# Reshaping a nanobody against an EF1B exchange domain

The surface this nanobody covered was a patchwork of strands and loops, with a hydrophobic stretch, several glutamates and an arginine. It belongs to the guanine nucleotide exchange domain-containing protein of translation elongation factor EF1B (beta/delta subunit) from DPANN archaea. Every structure and binding outcome here came from computation rather than experiment.

Target sequence: MGMAMAVYRIYPEENADLAQLVDEISKIDKVKSVQREPIAFGLEVIKVGILFDDKKDKPEETEEKIRSLAGVREMESLDVTLIS

Starting nanobody: QVQLQESGGGLVQAGGSLRLSCTYSGQTSSIDALGWFRQAPGKERETVATIRSRSGGTQYADAVKGRFTISRDNAKDTVYLEMNSLKPEDTAVYYCASFSILGPGNPETNWGQGTQVTVSS

Here is the predicted structure of the unmutated complex.
Amino acid sequence: MGMAMAVYRIYPEENADLAQLVDEISKIDKVKSVQREPIAFGLEVIKVGILFDDKKDKPEETEEKIRSLAGVREMESLDVTLIS
Amino acid sequence: QVQLQESGGGLVQAGGSLRLSCTYSGQTSSIDALGWFRQAPGKERETVATIRSRSGGTQYADAVKGRFTISRDNAKDTVYLEMNSLKPEDTAVYYCASFSILGPGNPETNWGQGTQVTVSS
């Protein structure tokens, strides 16, 4: 099995509706986890896990779908782990 | 970098009021949030109040809700903490701070030097 989990931190725009953004990210294919996470000064970020076939899938396609959503300011790759 | 300087601390009787000021300078367009924090002797630094740079949205620690107000004057590059109904347990060094996300994975917190607030019973 060539499955991988990639984990990202999403930095929302200041005025983004986080509940709506979490919902929109959750609907994107290959997205398996979406969690709000406090960072500092009352600000929150969103931690996202995607599961993909590392030999067949291009995680960049899922990344671009997330990055293109209204309210996404920046996206940070945190980890990529192979899952056997 | 953002430079911050607090003023307005002092000695006040319980039930009294005090207004803290914090001027900030430098890369101020990068600021995502500003806040007031405090540290009492022997205790960890804690959040008092924060204000978001663009929306002006505020948050307060439960211990100060209804008594303290954070506000900002963009024309003066100044953030304020209006403290009313002060209690002896509000005694602490109060710090102003800014938070900036300079890029993915690049958060930056800048701190002022602090101003002492002492509330006598």
């Amino acid at each position: 099995m060539g499955m991988a989990m990639a984990v990202y931190r999403i930095y929302p725009e200041e005025n983004a509706d986080l509940a709506q953004l979490v919902d929109e990210i959750s609907k994107i294919d290959k997205v398996k986890s979406v969690q709000r996470e406090p960072i500092a000064f009352g600000l929150e970020v969103i931690k996202v896990g995607i599961l993909f076939d590392d030999k067949k899938d291009k995680p960049e396609e899922t990344e671009e779908k997330i990055r293109s959503l209204a309210g996404v300011r920046e996206m940070e790759s945190l980890d990529v782990t192979l899952i056997s | 970098q953002v430079q911050l300087q607090e003023s307005g601390g002092g000695l006040v009787q319980a039930g009294g009021s005090l207004r803290l000021s914090c001027t900030y300078s430098g890369q101020t367009s990068s600021i995502d949030a500003l806040g007031w924090f405090r540290q009492a002797p022997g205790k960890e630094r804690e959040t008092v109040a924060t204000i978001r740079s663009r929306s002006g949205g505020t948050q307060y620690a439960d211990a100060v809700k209804g008594r303290f107000t954070i506000s900002r004057d963009n024309a003066k590059d100044t953030v304020y903490l209006e403290m009313n109904s002060l209690k002896p347990e509000d005694t602490a060094v109060y710090y102003c701070a800014s938070f900036s996300i300079l890029g993915p994975g690049n958060p930056e917190t800048n701190w002022g030097q602090g101003t002492q607030v002492t509330v006598s019973s």

Residues are numbered sequentially along each chain, not by an antibody scheme. Initially, the binder's Ala33, Phe37, Thr50, Ala97, Phe99 and Thr109 surrounded target Phe41. CDR2 gripped target Glu14, while binder Asp32 formed a salt bridge with target Arg73. Each variant was compared with the parent sequence, the best design up to that point.

## 1. Ala33Gln, Thr50Ile and Pro104His

Together, these replacements were predicted to reduce affinity. Ala33 in CDR1 had packed against target Phe41 and Leu43, Thr50 in CDR2 had hydrogen-bonded to Phe41's backbone, and Pro104 in CDR3 had rested on target Glu74 and Glu76. No reliable pose emerged, and no single replacement could be blamed.

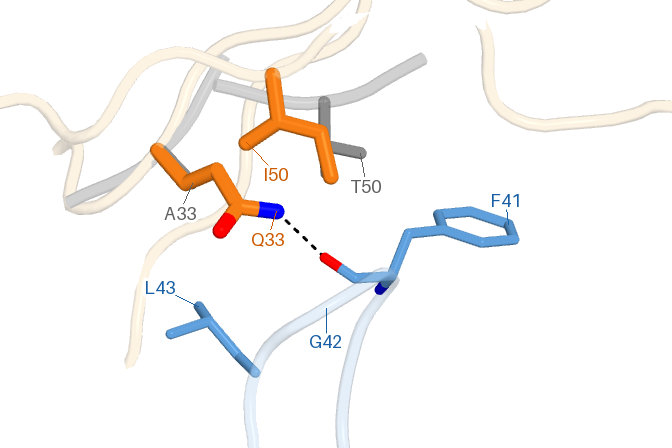
Ala33Gln and Thr50Ile near target Phe41, Gly42 and Leu43, with old side chains gray, new ones orange and target residues blue. In every panel, a dashed line is a polar contact in that particular model; the text goes by what most predictions agree on, which may be fewer bonds.

## 2. Arg52Tyr

In predicted binding, Arg52Tyr was neither a gain nor a loss. The CDR2 tyrosine still packed against target Glu14 and Leu43, but hydrogen-bonded to the backbone of Phe41 instead of Gly42. Binder Thr50 lost its hydrogen bond, while Gly105 gained one to target Glu76, perhaps evening the trade.

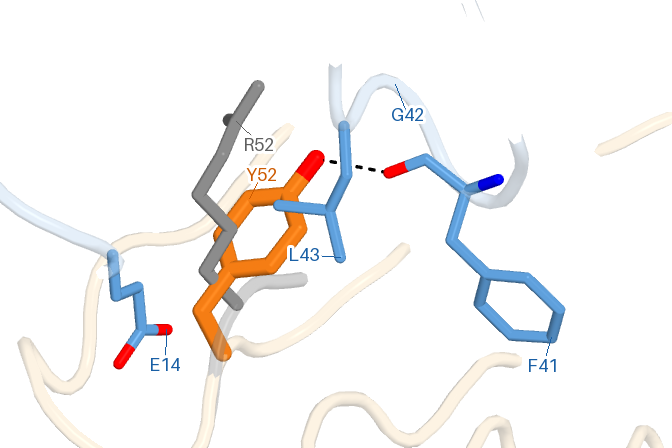
Arg52Tyr with target Glu14, Phe41, Gly42 and Leu43.

## 3. Arg54His

Modelled binding was preserved under Arg54His. This CDR2 position kept its packing and backbone hydrogen bond with target Glu14. Losing the salt bridge to Glu14 may have been offset by removing a positive charge near target Arg73.

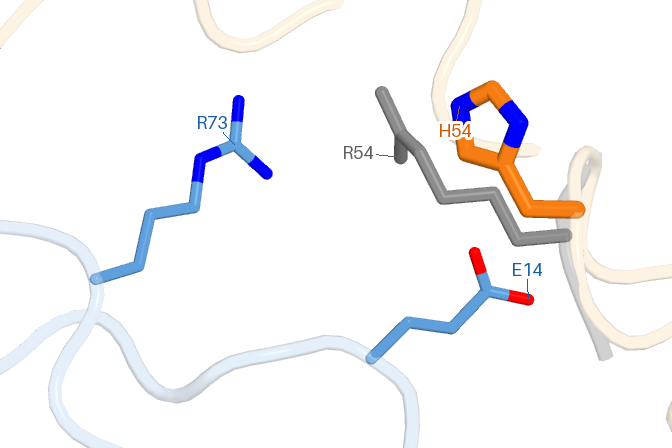
Arg54His with target Glu14 and Arg73.

## 4. Phe99Lys

Given Phe99Lys, the variant was expected to match the parent sequence. The CDR3 phenylalanine had covered target Ile39, Ala40, Phe41 and Leu43, whereas lysine reached only Phe41. Binder Ile101 and Leu102 found new packing against target Leu43 and Arg73, respectively, possibly compensating.

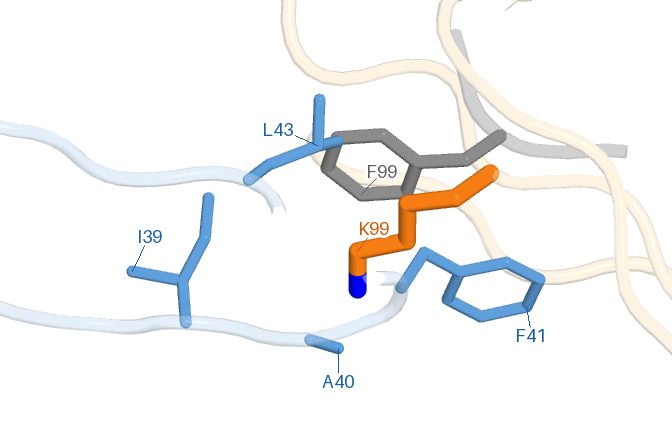
Phe99Lys with target Ile39, Ala40, Phe41 and Leu43.

## 5. Ser98Ile

The predicted outlook for Ser98Ile was neutral. Both side chains only grazed target Phe41, so the extra hydrophobic bulk in CDR3 found little to cover. Binder Thr50 lost its hydrogen bond to Phe41's backbone.

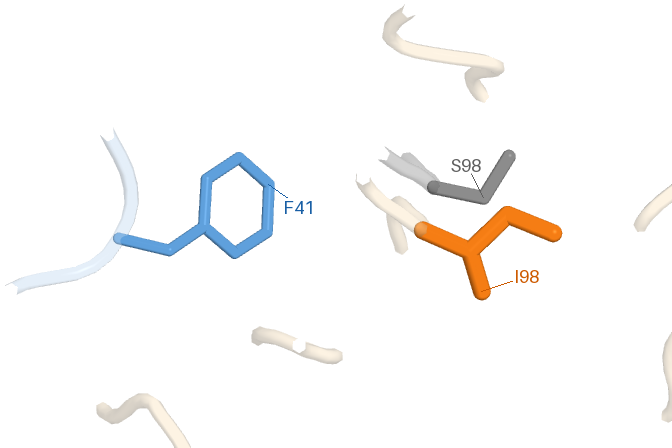
Ser98Ile beside target Phe41.

## 6. Pro104Glu

The computed effect of Pro104Glu was neutral. Proline had packed against target Glu74 and Glu76, while the like-charged glutamate made no lasting contact. Binder Pro107 settled against target Ile39, suggesting that CDR3 had found other support.

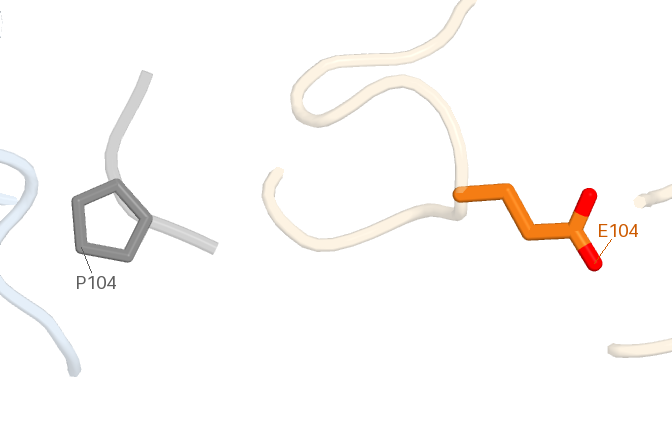
Pro104Glu, with the old binder overlaid on the new pose and no target residue close enough to draw.

## 7. Thr109Glu

Thr109Glu was predicted to enhance affinity and entered the parent sequence. Both CDR3 residues packed against target Phe41. Glutamate's methylene groups can lie against a ring while its charge stays in water, but the unchanged contacts did not explain the gain.

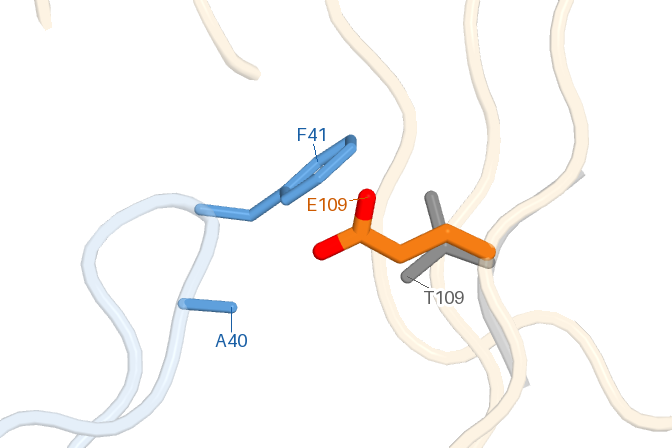
Thr109Glu with target Ala40 and Phe41.

## 8. Pro104Ala

For predicted binding, Pro104Ala was a step backward from the new parent sequence. Proline had lain against target Glu74 and Glu76, and the alanine variant could not be placed confidently. Removing the ring may have loosened CDR3 in this particular sequence.

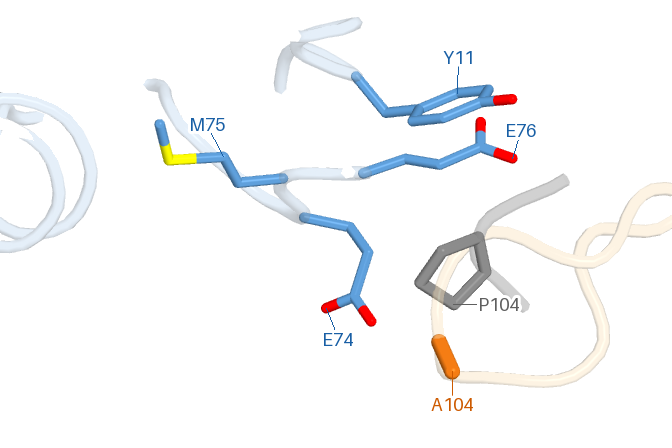
Pro104Ala with target Tyr11, Glu74, Met75 and Glu76.

## 9. Gly57Ser, Ile101Leu and Glu109Val

Modelled binding was impaired under this trio. Gly57 in CDR2 had made no stable contact. In CDR3, Ile101 had packed against target Tyr11 and hydrogen-bonded through its backbone to Arg73, while Glu109 had touched target Phe41. The new pose was uncertain, and the three effects could not be separated.

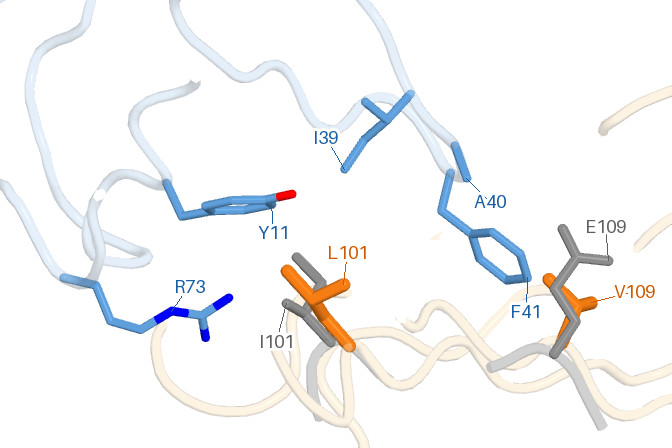
Ile101Leu and Glu109Val with target Tyr11, Ile39, Ala40, Phe41 and Arg73.

## 10. Gly57Arg

With Gly57Arg, the variant was expected to equal the parent sequence. Glycine had stayed clear of the target, and arginine merely brushed target Glu14. Despite their opposite charges, no salt bridge formed.

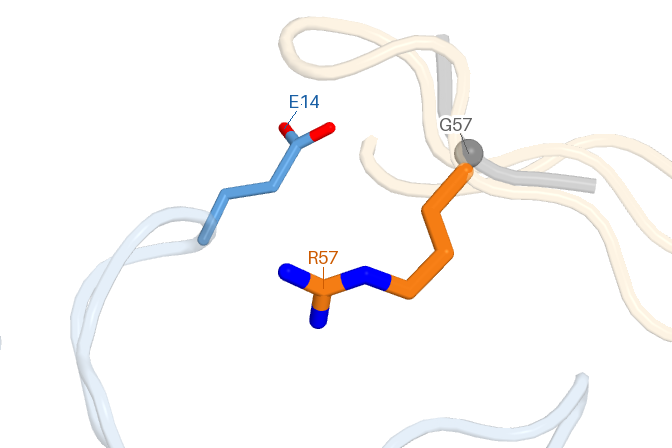
Gly57Arg near target Glu14.

## 11. Phe99Leu

The computed outlook for Phe99Leu was neutral. Leucine kept target Ala40, Phe41 and Leu43 but let go of Ile39, and binder Arg52 lost its hydrogen bond to target Gly42. As with lysine, the aromatic ring appeared dispensable.

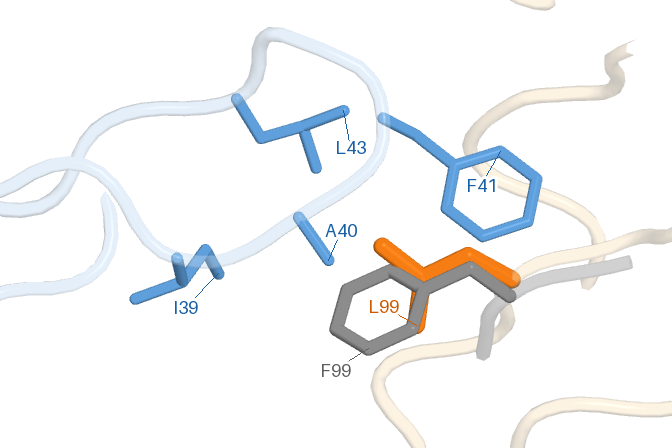
Phe99Leu with target Ile39, Ala40, Phe41 and Leu43.

## 12. Ser53Arg, Arg54Asn and Pro104Val

The predicted effect of this combination was unfavorable. Ser53 and Arg54 in CDR2 had made backbone hydrogen bonds to target Glu14, with Arg54 adding a salt bridge, and Pro104 had covered target Glu74 and Glu76. Without a trustworthy pose, the loss could not be traced to either loop.

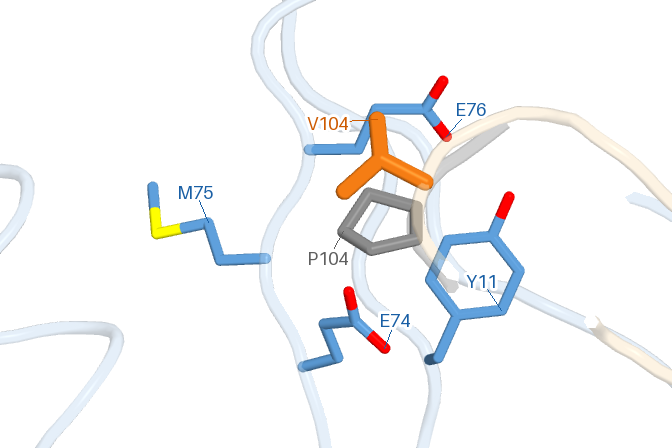
Pro104Val with target Tyr11, Glu74, Met75 and Glu76.

## 13. Ser98Leu

Ser98Leu was predicted to reduce affinity. Serine had scarcely touched target Phe41, and leucine yielded no dependable pose. Isoleucine had been tolerated in an earlier parent sequence, so bulk alone was a poor explanation; shape or context may have mattered.

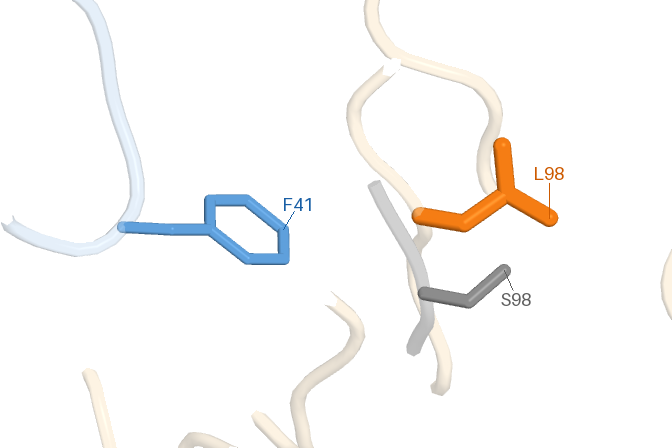
Ser98Leu beside target Phe41.

## 14. Gly56Ala

In modelled binding, Gly56Ala neither gained nor lost ground. Both residues only skimmed target Glu14, suggesting that this edge of CDR2 had room for a methyl group but little use for it.

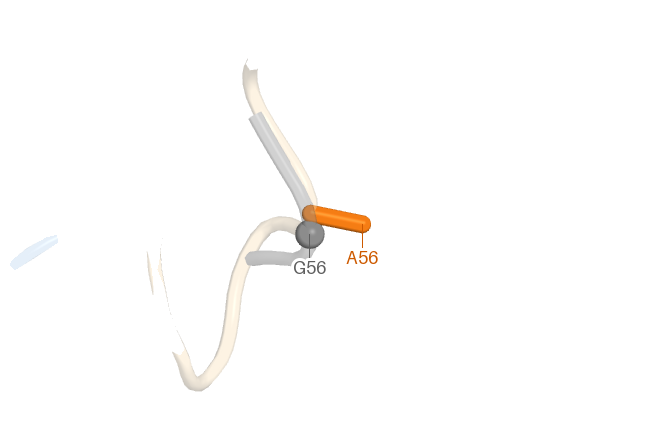
Gly56Ala, with no target residue close enough to draw.

## 15. Pro107Ile

Predicted binding held steady under Pro107Ile. The CDR3 proline had lacked a consistent contact, whereas isoleucine packed against target Tyr11. That gain may have been cancelled as binder Ser53 lost its hydrogen bond to target Glu14 and binder Glu109 left target Phe41.

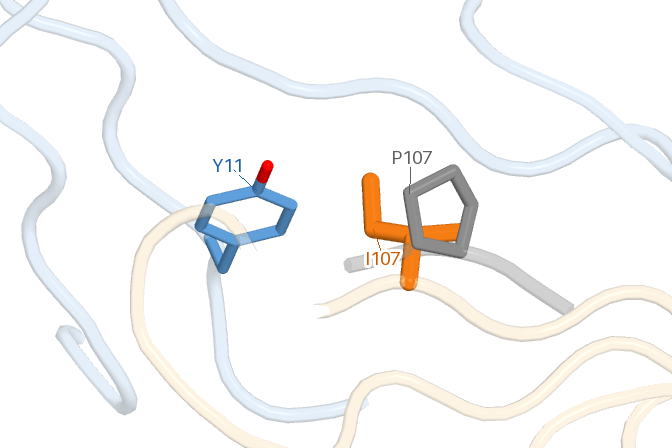
Pro107Ile beside target Tyr11.

## 16. Pro104Lys

Given Pro104Lys, the variant was expected to fall short of the parent sequence. Lysine might seem suited to target Glu74 and Glu76, where proline had packed, but no convincing pose emerged. Since glutamate had been tolerated earlier, simple charge matching did not explain this position.

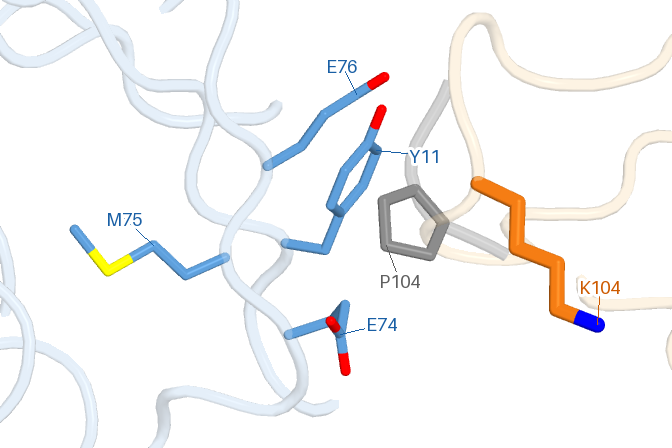
Pro104Lys with target Tyr11, Glu74, Met75 and Glu76.

## 17. Gly57Arg, Pro104Ala and Pro107Leu

The predicted outlook for this set was positive, and all three were carried forward. Ala104 kept proline's packing against target Glu74 and Glu76, and Leu107 reached target Tyr11. Arg57, like glycine, made no persistent contact, while binder Ser53 lost its hydrogen bond to target Glu14.

Alone, Pro104Ala had been unfavorable and Gly57Arg neutral. Pro107Leu was never tried alone, so the credit belonged to the combination.

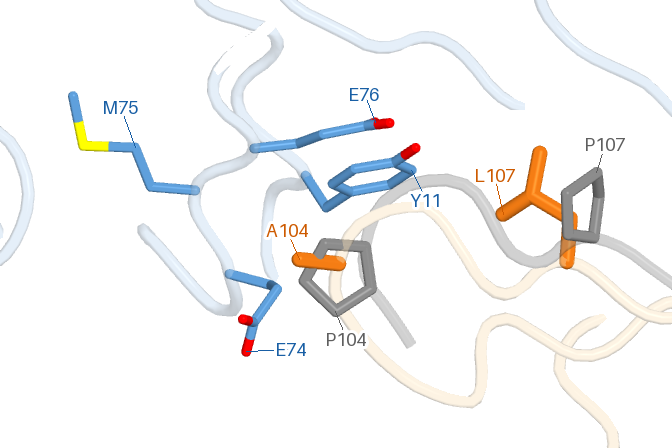
Pro104Ala and Pro107Leu with target Tyr11, Glu74, Met75 and Glu76.

## 18. Phe99Leu

This time, the computed effect of Phe99Leu was favorable, and it joined the parent sequence. Leucine held target Phe41 and Leu43 but gave up Ile39 and Ala40, while binder Leu107 left target Tyr11. At target Glu14, binder Arg52 gained a salt bridge and Ser53 recovered its hydrogen bond. The smaller side chain, neutral in variant 11, perhaps let CDR2 seat better alongside the altered CDR3.

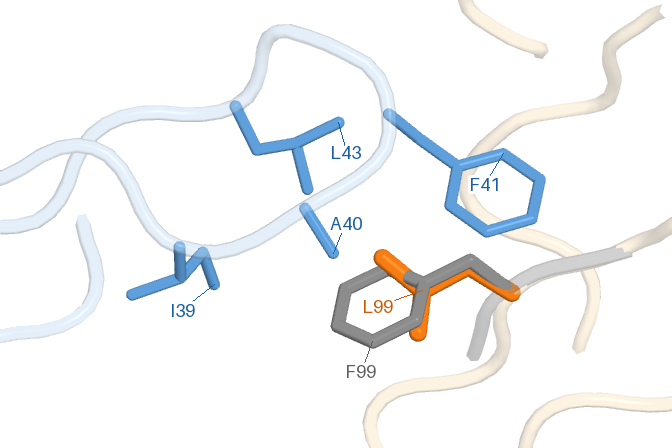
Phe99Leu with target Ile39, Ala40, Phe41 and Leu43.

## 19. Arg52Gly

Arg52Gly was predicted to enhance affinity and was kept. Arginine had packed against target Glu14 and Leu43 and formed a salt bridge with Glu14, which glycine hardly touched. Binder Arg54 also lost its salt bridge, and Thr50 and Ser53 lost their hydrogen bonds.

In exchange, binder Ala33 packed against target Leu43, and Arg54 and Ser55 against target Asn15. Tyrosine here had been neutral, so removing the side chain altogether may have let the loops settle closer.

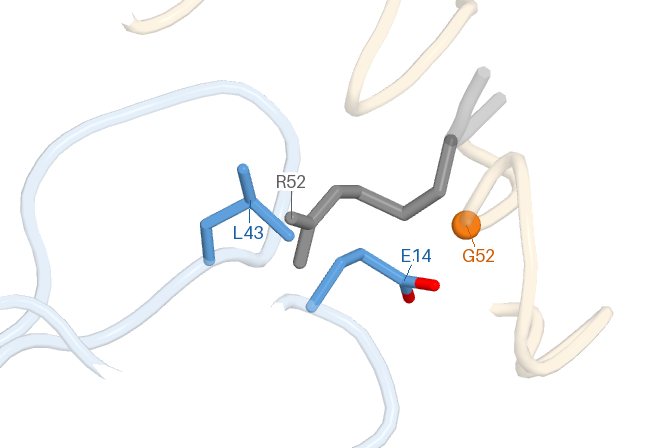
Arg52Gly with target Glu14 and Leu43.

## The resulting design

Variant 19 was the best overall, with a confidently modelled interface and far better predicted binding than the start. It carried Arg52Gly, Gly57Arg, Phe99Leu, Pro104Ala, Pro107Leu and Thr109Glu.

Final sequence: QVQLQESGGGLVQAGGSLRLSCTYSGQTSSIDALGWFRQAPGKERETVATIGSRSGRTQYADAVKGRFTISRDNAKDTVYLEMNSLKPEDTAVYYCASLSILGAGNLEENWGQGTQVTVSS

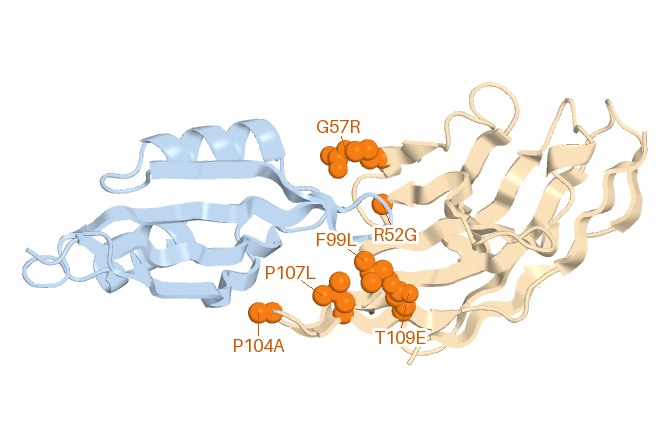
The final complex, with the target pale blue, the binder pale orange and side chains that differ from the start as orange spheres.

## What this target wants

The predictions favored enclosing target Phe41 with binder Ala33, Phe37, Thr50, Ala97, Leu99 and Glu109. Small residues suited 33 and 97, though neither was varied alone. Leucine sufficed at 99, and glutamate was preferred to threonine at 109.

At target Glu14, the favored design used backbone hydrogen bonds from binder Arg54 and Ser55, plus Ser55's hydroxyl, with glycine at 52. Salt bridges to Glu14 appeared expendable. Binder Gln59 hydrogen-bonded to target Gly42's backbone.

Target Arg73 was held by acidic Asp32 and the backbone of Ile101. Target Tyr11 received hydrophobic packing from binder Ile101 and Ala104, and a backbone hydrogen bond from Gly105.

The predictions argued against leucine at binder position 98 and lysine at 104, and favored alanine at 104 only together with Arg57 and Leu107. Overall, they rewarded compact packing and backbone hydrogen bonds, with each replacement judged in the context of its neighbors.